Side-chain recognition between a nanobody and a DUF4158 domain-containing protein

The target is a DUF4158 domain-containing protein from Actinomycetes, possibly a single domain of it: MARTPLDLDELVEHWTLLKDEQGLVSGKRGATRLGFAVVLKFYTQYGRCPRNRAELPGEAVEFVARQVQVPASELDLYDWTGRTVEYLRA

The starting nanobody, numbered sequentially along its chain like the target, is: QVQLVESGGGLVQAGGSLRLSCAASESISSFNAIGWFRQAPGPEREFVATIFLDDGSTYYRNSVKGRFTISRDNAKNTVYLQMNNMKPEDTAVYYCAASGSSFAFRESNFDYWGQGTQVTVSS

Structure prediction before any mutation:
Amino acid sequence: MARTPLDLDELVEHWTLLKDEQGLVSGKRGATRLGFAVVLKFYTQYGRCPRNRAELPGEAVEFVARQVQVPASELDLYDWTGRTVEYLRA
Amino acid sequence: QVQLVESGGGLVQAGGSLRLSCAASESISSFNAIGWFRQAPGPEREFVATIFLDDGSTYYRNSVKGRFTISRDNAKNTVYLQMNNMKPEDTAVYYCAASGSSFAFRESNFDYWGQGTQVTVSS
Repeated sequence: MARTPLDLDELVEHWTLLKDEQGLVSGKRGATRLGFAVVLKFYTQYGRCPRNRAELPGEAVEFVARQVQVPASELDLYDWTGRTVEYLRA
Repeated sequence: QVQLVESGGGLVQAGGSLRLSCAASESISSFNAIGWFRQAPGPEREFVATIFLDDGSTYYRNSVKGRFTISRDNAKNTVYLQMNNMKPEDTAVYYCAASGSSFAFRESNFDYWGQGTQVTVSS
């Protein structure tokens, strides 16, 4: 079953880091910065963290990558078992 | 200190074209992004288009993609919005805005704003 591509209106609405969220990534770099940001925005939409990379739409990853100024390919290095889940529960 | 001045607005018939200009009081290369927003009677200003000034990447709201083109001229410190095949729903006050951040998609993430230029599309 084909996934409907996200258009920019949806990306702006759901995948733009808000000002308070921008502070949460300010001290992070590389894969951690990008991975945290995409998981955060996924969490704000679905109320849970993604289980794996495949749940993240490519268009959303690219959009977030632009904002945090980390190449989208860095997401391949992100540790999906990590601290973002613990932070988001707080 | 930073001033943005829009020009080029006016009345156009449906299907017509206008080009808006946003002249900056300093080098546009000093910003991360410049964008266009519009405000019709009623709801809030809506995102129209953004250009990132490091690599020239462009982003467009869905309803204008393919009809509007954002571009820049660094020598003139000016960003343009070329609006083709205009529709009555494009009627709005258009605002130019500049951001010192890379989160340049929401109104609240832009630091500097022009005064706006009226665009009216008659059917």

All structures and effects described here come from computation, and none has been confirmed by experiment.

(1) The predicted interface after F103L, a substitution in the binder's CDR3, is much less stable than that of the starting design. F103 lies against target residues L17, Q22 and Q67, presenting a broad ring to one aliphatic and two amide side chains. With leucine, the binder cannot be placed reliably on the target. Leucine is also hydrophobic, so the missing property is probably the size or flatness of the ring. The starting design remains the incumbent.

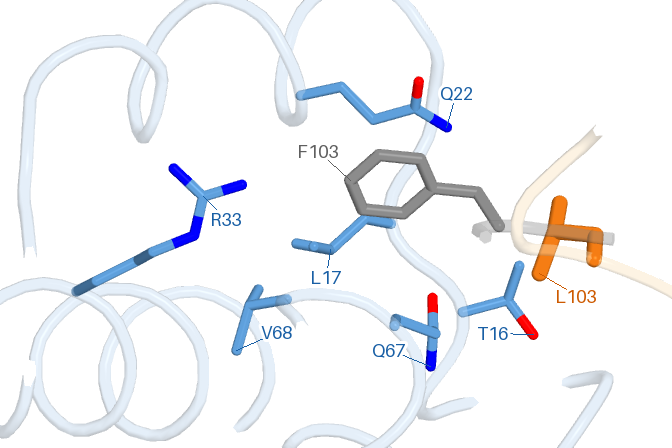
F103L is shown near target L17, Q22 and Q67, with the old side chain in gray, the new one in orange and target residues in blue. The close-ups each come from a single predicted structure, whose polar contacts are dashed; the discussion ignores those that don't recur across predictions.

(2) N109W, also in CDR3, is predicted to disfavor binding. The asparagine forms a hydrogen bond with target Q22, whereas the tryptophan candidate has no dependable bound structure. An indole is much bulkier than an amide and cannot both donate and accept hydrogen bonds in the same way, which may explain the loss. N109 is retained.

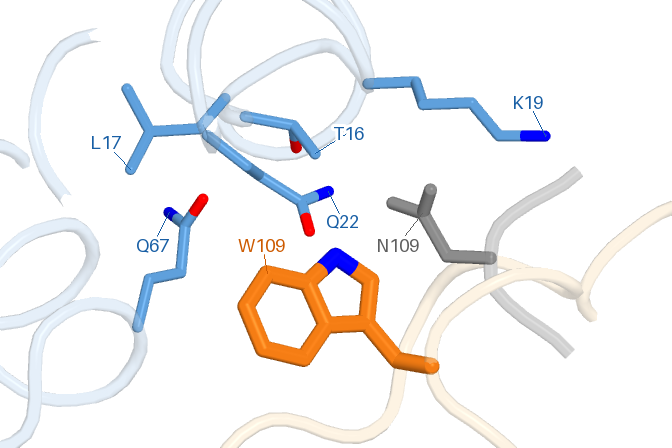
N109W is shown with target L17, K19 and Q22.

(3) Computed against the incumbent, F103R is strongly negative for binding. The ring's contacts with target L17, Q22 and Q67 give way to an uncertain binding mode. Arginine has length and a planar tip, but it is flexible and its charge is costly to shield from water. It appears to be no better a stand-in for the ring than leucine, and it is discarded.

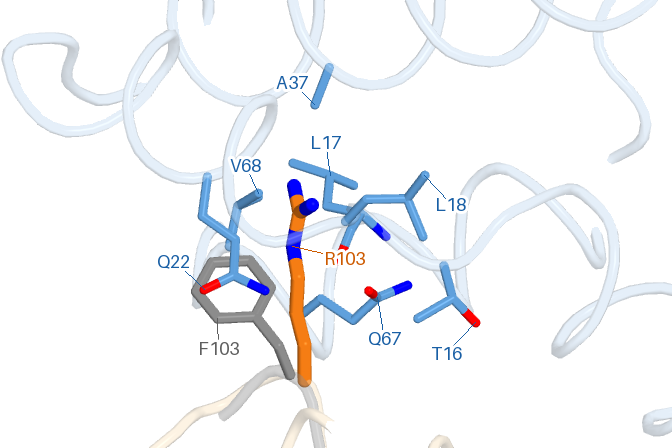
F103R, overlaid on the earlier design's pose, is shown among target L17, Q22 and Q67.

(4) The predicted effect of F105L on binding is a large reduction. In the incumbent, this CDR3 phenylalanine rests on V12, F63 and Q67, a largely nonpolar patch on the target's helices. The leucine candidate yields no trustworthy complex. A smaller, branched side chain probably covers the patch less fully and gives up the aromatic contact with F63, so F105 stays.

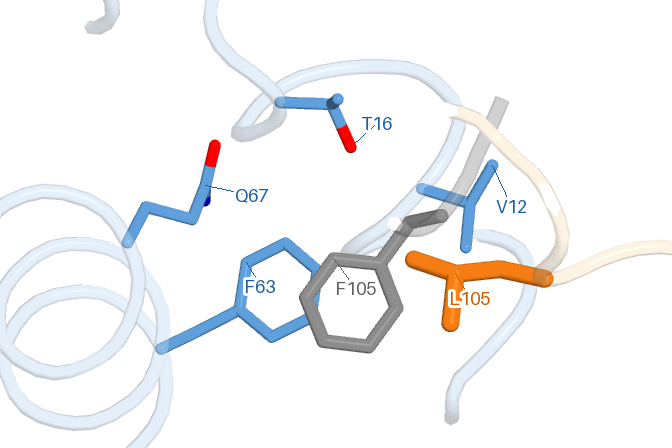
F105L is shown against target V12, T16, F63 and Q67.

(5) After N32K, in CDR1, the modelled interface is more stable. Both asparagine and lysine only graze target Q69, a loop residue, so the contacts do not explain the gain. The added positive charge or an influence on the neighboring binder loops could contribute, but neither is established. This candidate becomes the incumbent, and K32 is carried forward.

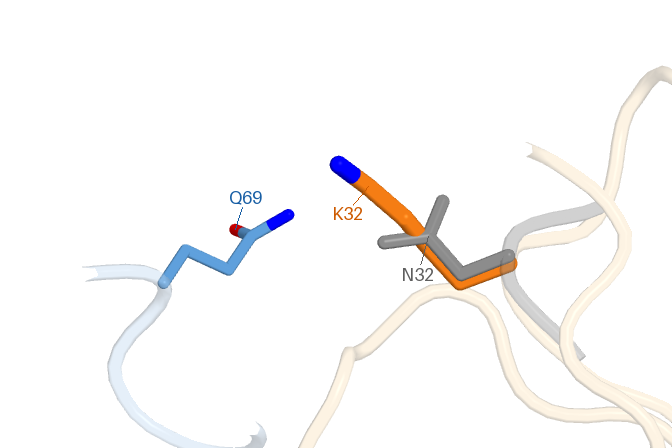
N32K is shown beside target Q69.

(6) R106F and S108G, made together in CDR3, are expected to disfavor binding. R106 donates hydrogen bonds to the backbone of target V12 and E13 and leans on V12 and T16. Phenylalanine gives up these interactions and meets L18 instead. G108 keeps the serine's backbone hydrogen bond to target K19, which needs no side chain. The contacts point toward the loss of arginine, although the extra flexibility of glycine may also matter and this candidate cannot separate the two. Neither substitution is kept.

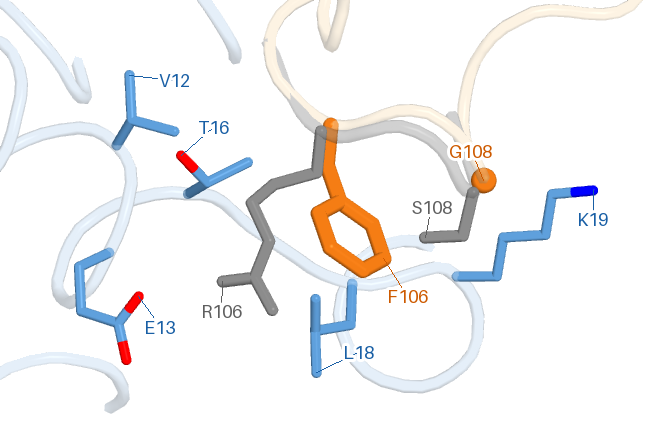
R106F and S108G are shown with target V12, E13, T16, L18 and K19.

(7) For the CDR3 pair S102R and F105L, the computed outcome is strongly negative for binding. In the incumbent, S102 hydrogen-bonds to the backbone of target Q67 and touches Q67 and Q69, while F105 covers V12, F63 and Q67. The candidate has no well-defined position on the target. Because F105L alone already gives a large predicted loss, the result says little about arginine at 102. The incumbent stands.

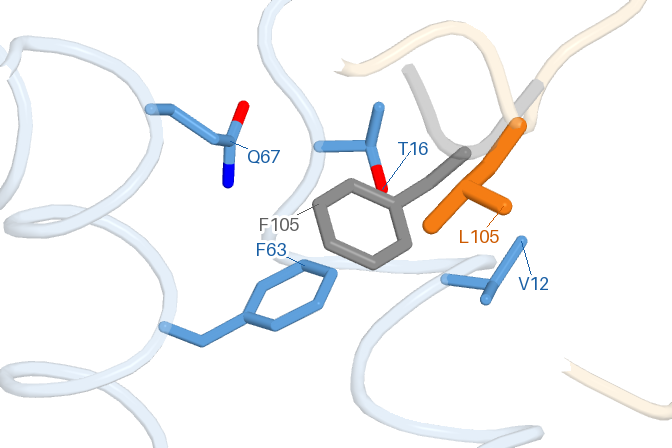
F105L, one of the two substitutions, is shown near target V12, F63 and Q67.

(8) Judged against the incumbent, S108E in CDR3 brings a predicted improvement in binding. The serine's backbone hydrogen bond to target K19 disappears, and the glutamate makes only glancing contact with L18 and K19. Nearby, binder R106 trades its hydrogen bond to the V12 backbone for a salt bridge with target E13. The gain may come from this rearrangement, or from a general attraction between the new negative charge and K19, although E108 forms no salt bridge with it. E108 joins K32 in the new incumbent.

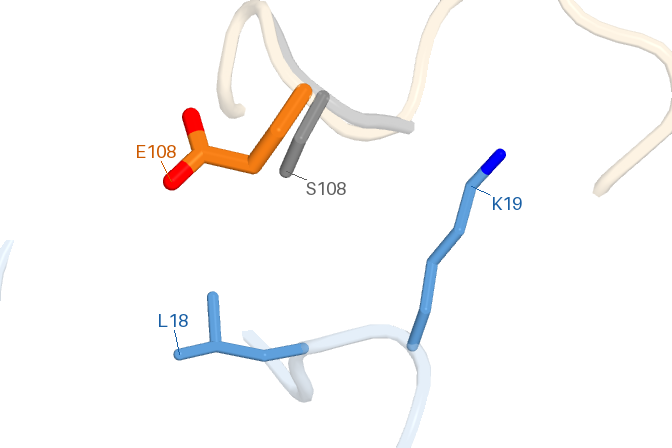
S108E is shown beside target L18 and K19.

(9) With D55F in CDR2 and F103L in CDR3, the interface is predicted to be far less stable. The first substitution removes a carboxylate that forms a salt bridge with target R66, and the second removes the ring that meets L17, Q22 and Q67. No reliable arrangement of the two proteins emerges. F103L is damaging by itself in candidate 1, so the share of D55F cannot be determined. Both are dropped.

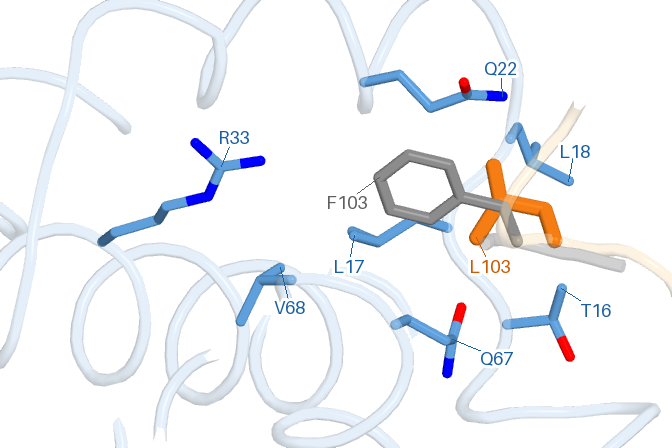
F103L, from this pair of substitutions, is shown with target L17, Q22 and Q67.

(10) D55W strongly disfavors binding in the prediction. The aspartate pairs with target R66, while the tryptophan only brushes it. An indole can in principle stack against a guanidinium group, but no substantial contact of that kind replaces the salt bridge. The likely requirement here is a complementary charge, for which extra surface does not compensate. D55 is retained.

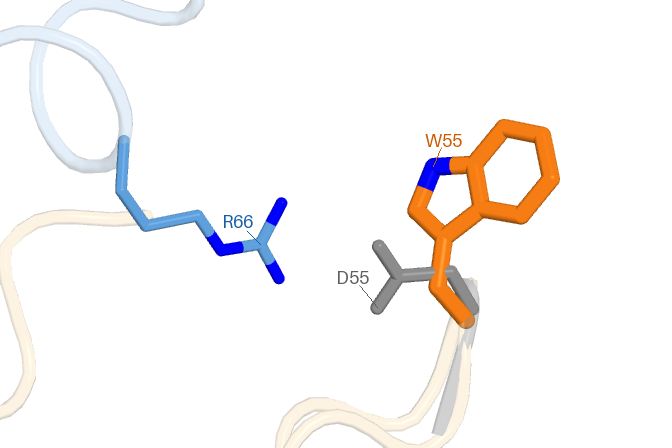
D55W is shown next to target R66.

(11) Relative to the incumbent, F105V is computed to be strongly negative for binding. The phenylalanine spans target V12, F63 and Q67, and with valine the bound geometry is unresolved. Valine is shorter than leucine and branches next to the backbone, so it is probably even less able to reach across the patch. Taken together, the two aliphatic variants suggest that hydrophobicity alone is insufficient, and F105 remains.

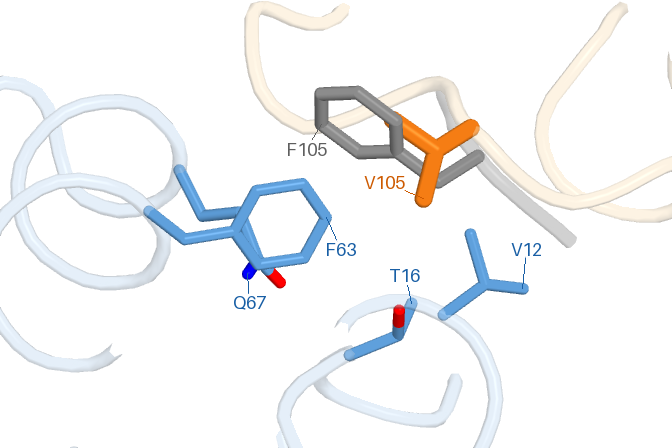
F105V is shown facing target V12, T16, F63 and Q67.

(12) The expected effect of N109D is a large reduction in binding. In the current incumbent, N109 hydrogen-bonds to the backbone of target L17 as well as to Q22. The aspartate candidate gives no credible placement. Aspartate has nearly the shape of asparagine, but it replaces a hydrogen-bond donor with a charged acceptor, directly beside the binder's own E108. Either the missing donor or the crowding of negative charge could be responsible. The incumbent is unchanged.

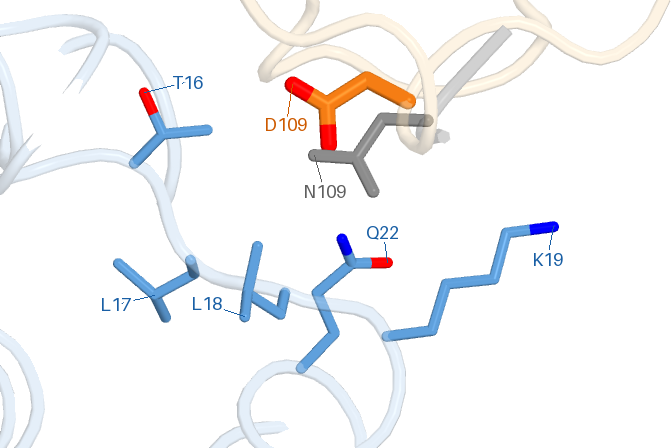
N109D, superimposed on the earlier design's pose, is shown with target L17, K19 and Q22.

(13) The modelled interface after S102H and E107R, both in CDR3, is more stable. Histidine keeps the serine's contacts with target Q67 and Q69 but loses the hydrogen bond to the Q67 backbone. Position 107 has no persistent contact with the target as either glutamate or arginine, and framework residue N62 no longer touches target D7. These contacts offer no clear explanation. The imidazole may lie well against the two glutamines, or the charge reversal may suit the acidic residues of the target, but neither substitution is tested alone. Both pass into the new incumbent, alongside K32 and E108.

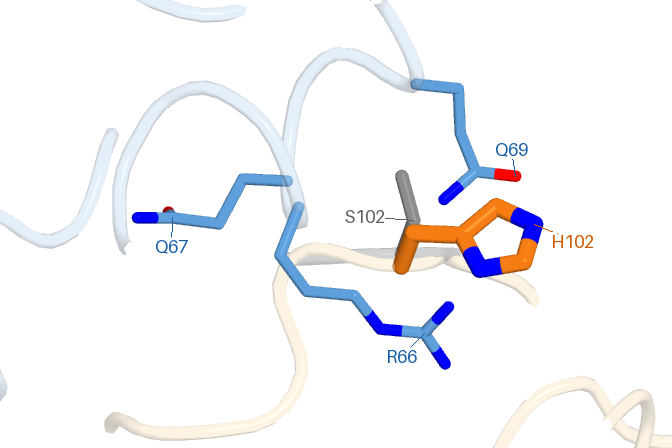
S102H is shown near target R66, Q67 and Q69.

(14) F103Y is predicted to have an essentially neutral influence on binding. Tyrosine lies against the same target residues as phenylalanine, namely L17, Q22 and Q67, and its hydroxyl adds no evident interaction. Set beside the leucine and arginine results, this supports the inference that the aromatic ring is what the site recognizes. With no advantage from the change, the incumbent keeps F103.

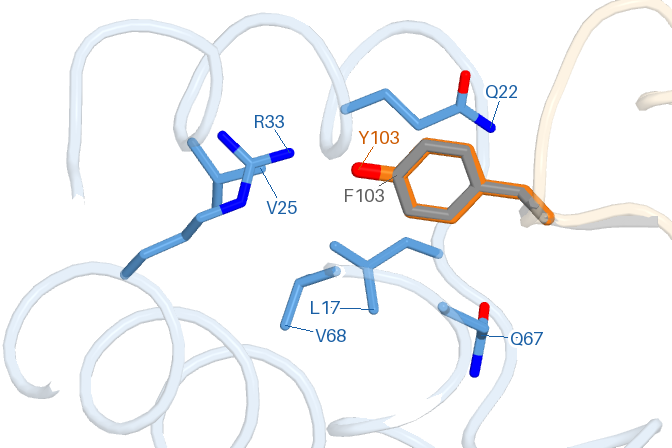
F103Y is shown among target L17, Q22, R33 and Q67.

(15) In the computed comparison, D54Y in CDR2 is strongly negative for binding. Like its neighbor D55, D54 forms a salt bridge with target R66, and the tyrosine candidate settles into no convincing complex. The substitution removes the charge and adds bulk, either of which could disturb the arrangement around the arginine. The remaining aspartate apparently cannot make up the difference, so D54 stays.

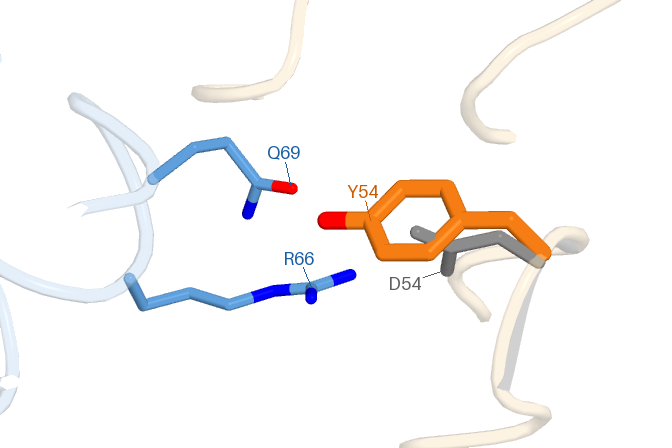
D54Y, laid over the earlier design's pose, is shown with target R66 and Q69.

(16) N109D, now made on the incumbent carrying H102 and R107, gives a predicted reduction in binding, milder than in candidate 12. Aspartate keeps the hydrogen bond to target Q22 but loses the one to the L17 backbone, as would be expected if that bond needs the amide as a donor. The rest of the interface shifts as well. Binder F47 and R106 lose their packing against V12, and binder D111 loses a salt bridge with K19. In exchange, N62 touches D7, F105 reaches T16, and R106 regains its hydrogen bond to the V12 backbone. These additions seem not to offset the losses, and N109 is kept.

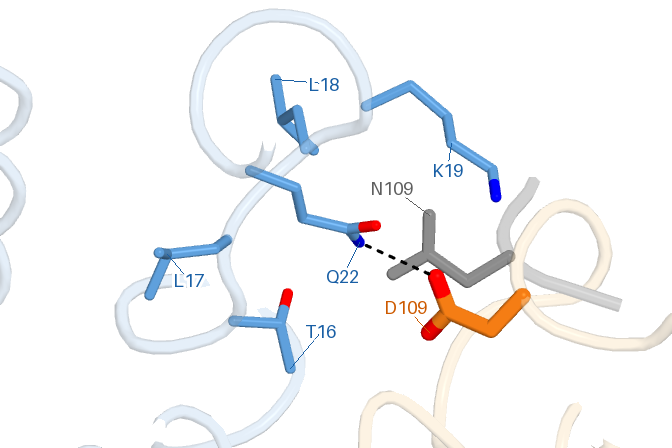
N109D is shown with target T16, L17, L18, K19 and Q22.

(17) After R106F alone, the predicted interface is much less stable. The incumbent's arginine runs along target V12, T16 and L18 and hydrogen-bonds to the E13 backbone, whereas the phenylalanine candidate cannot be positioned with any assurance. Arginine combines a long nonpolar stem with a hydrogen-bonding tip, and a phenyl ring can imitate only the nonpolar part. This strengthens the suspicion that R106F contributes to the loss in candidate 6, although the background differs. R106 is retained.

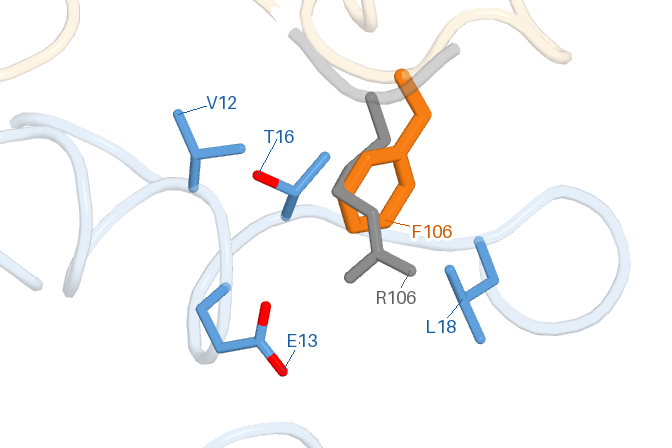
R106F is shown against target V12, E13, T16 and L18.

(18) Together, D54N in CDR2 and R106P in CDR3 are computed to disfavor binding strongly. Asparagine removes the charge that pairs with target R66. Proline removes the side chain that reaches V12, E13, T16 and L18, and it also constrains the loop backbone. The resulting complex is too uncertain to interpret. Both positions are sensitive to other single substitutions, so the loss cannot be assigned to either one, and the incumbent holds.

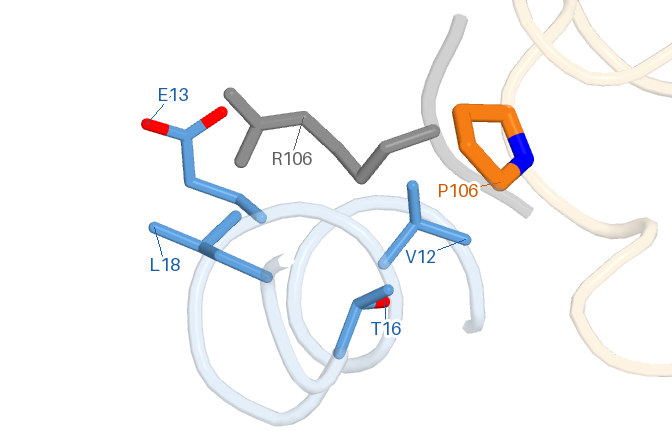
R106P, one member of the pair, is shown near target V12, E13, T16 and L18.

(19) The modelled effect of F105D is a large reduction in binding. The ring's contacts with target V12, F63 and Q67 are replaced by an ill-defined binding mode. Aspartate is too short to cover this patch, and burying its charge against valine and phenylalanine would be costly. As with leucine and valine, the result is consistent with a need for a large aromatic side chain, and F105 stays.

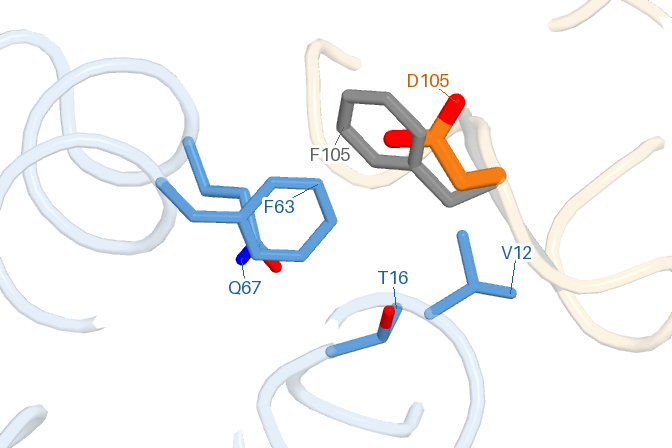
F105D is shown with target V12, T16, F63 and Q67.

The best design overall is candidate 13, which carries N32K, S102H, E107R and S108E. Its interface is modelled with confidence, and it is predicted to bind much better than the starting design.

Its sequence is: QVQLVESGGGLVQAGGSLRLSCAASESISSFKAIGWFRQAPGPEREFVATIFLDDGSTYYRNSVKGRFTISRDNAKNTVYLQMNNMKPEDTAVYYCAASGSHFAFRRENFDYWGQGTQVTVSS

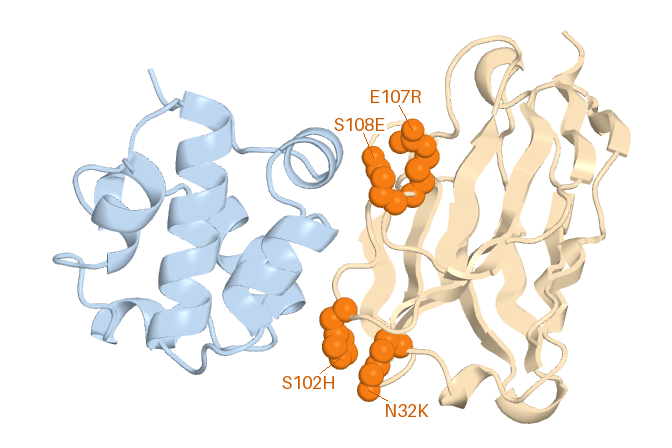
The final complex is shown with the target in pale blue, the binder in pale orange and the side chains that differ from the start as orange spheres.

The predictions favor a binder that brings aromatic rings to both sides of target Q67: phenylalanine at 105 against V12 and F63, and phenylalanine or tyrosine at 103 against L17 and Q22. They favor aspartates at both 54 and 55 for target R66, which binder F52 also contacts. Arginine at 106 and asparagine at 109 appear to suit the target because they can donate hydrogen bonds to the backbone of E13 and L17, while also meeting neighboring side chains. Further contacts, not tested by substitution, come from binder F47 on L8 and V12, Y59 on L8, R61 and N62 with D9, and D111 with K19.

The predicted gains lie around this core, with lysine at 32, glutamate at 108, and histidine at 102 together with arginine at 107, although their mechanisms are uncertain. The predictions argue against smaller aliphatic or charged residues in place of the rings at 103 and 105, aromatic residues in place of D54, D55 or R106, and tryptophan or aspartate in place of N109.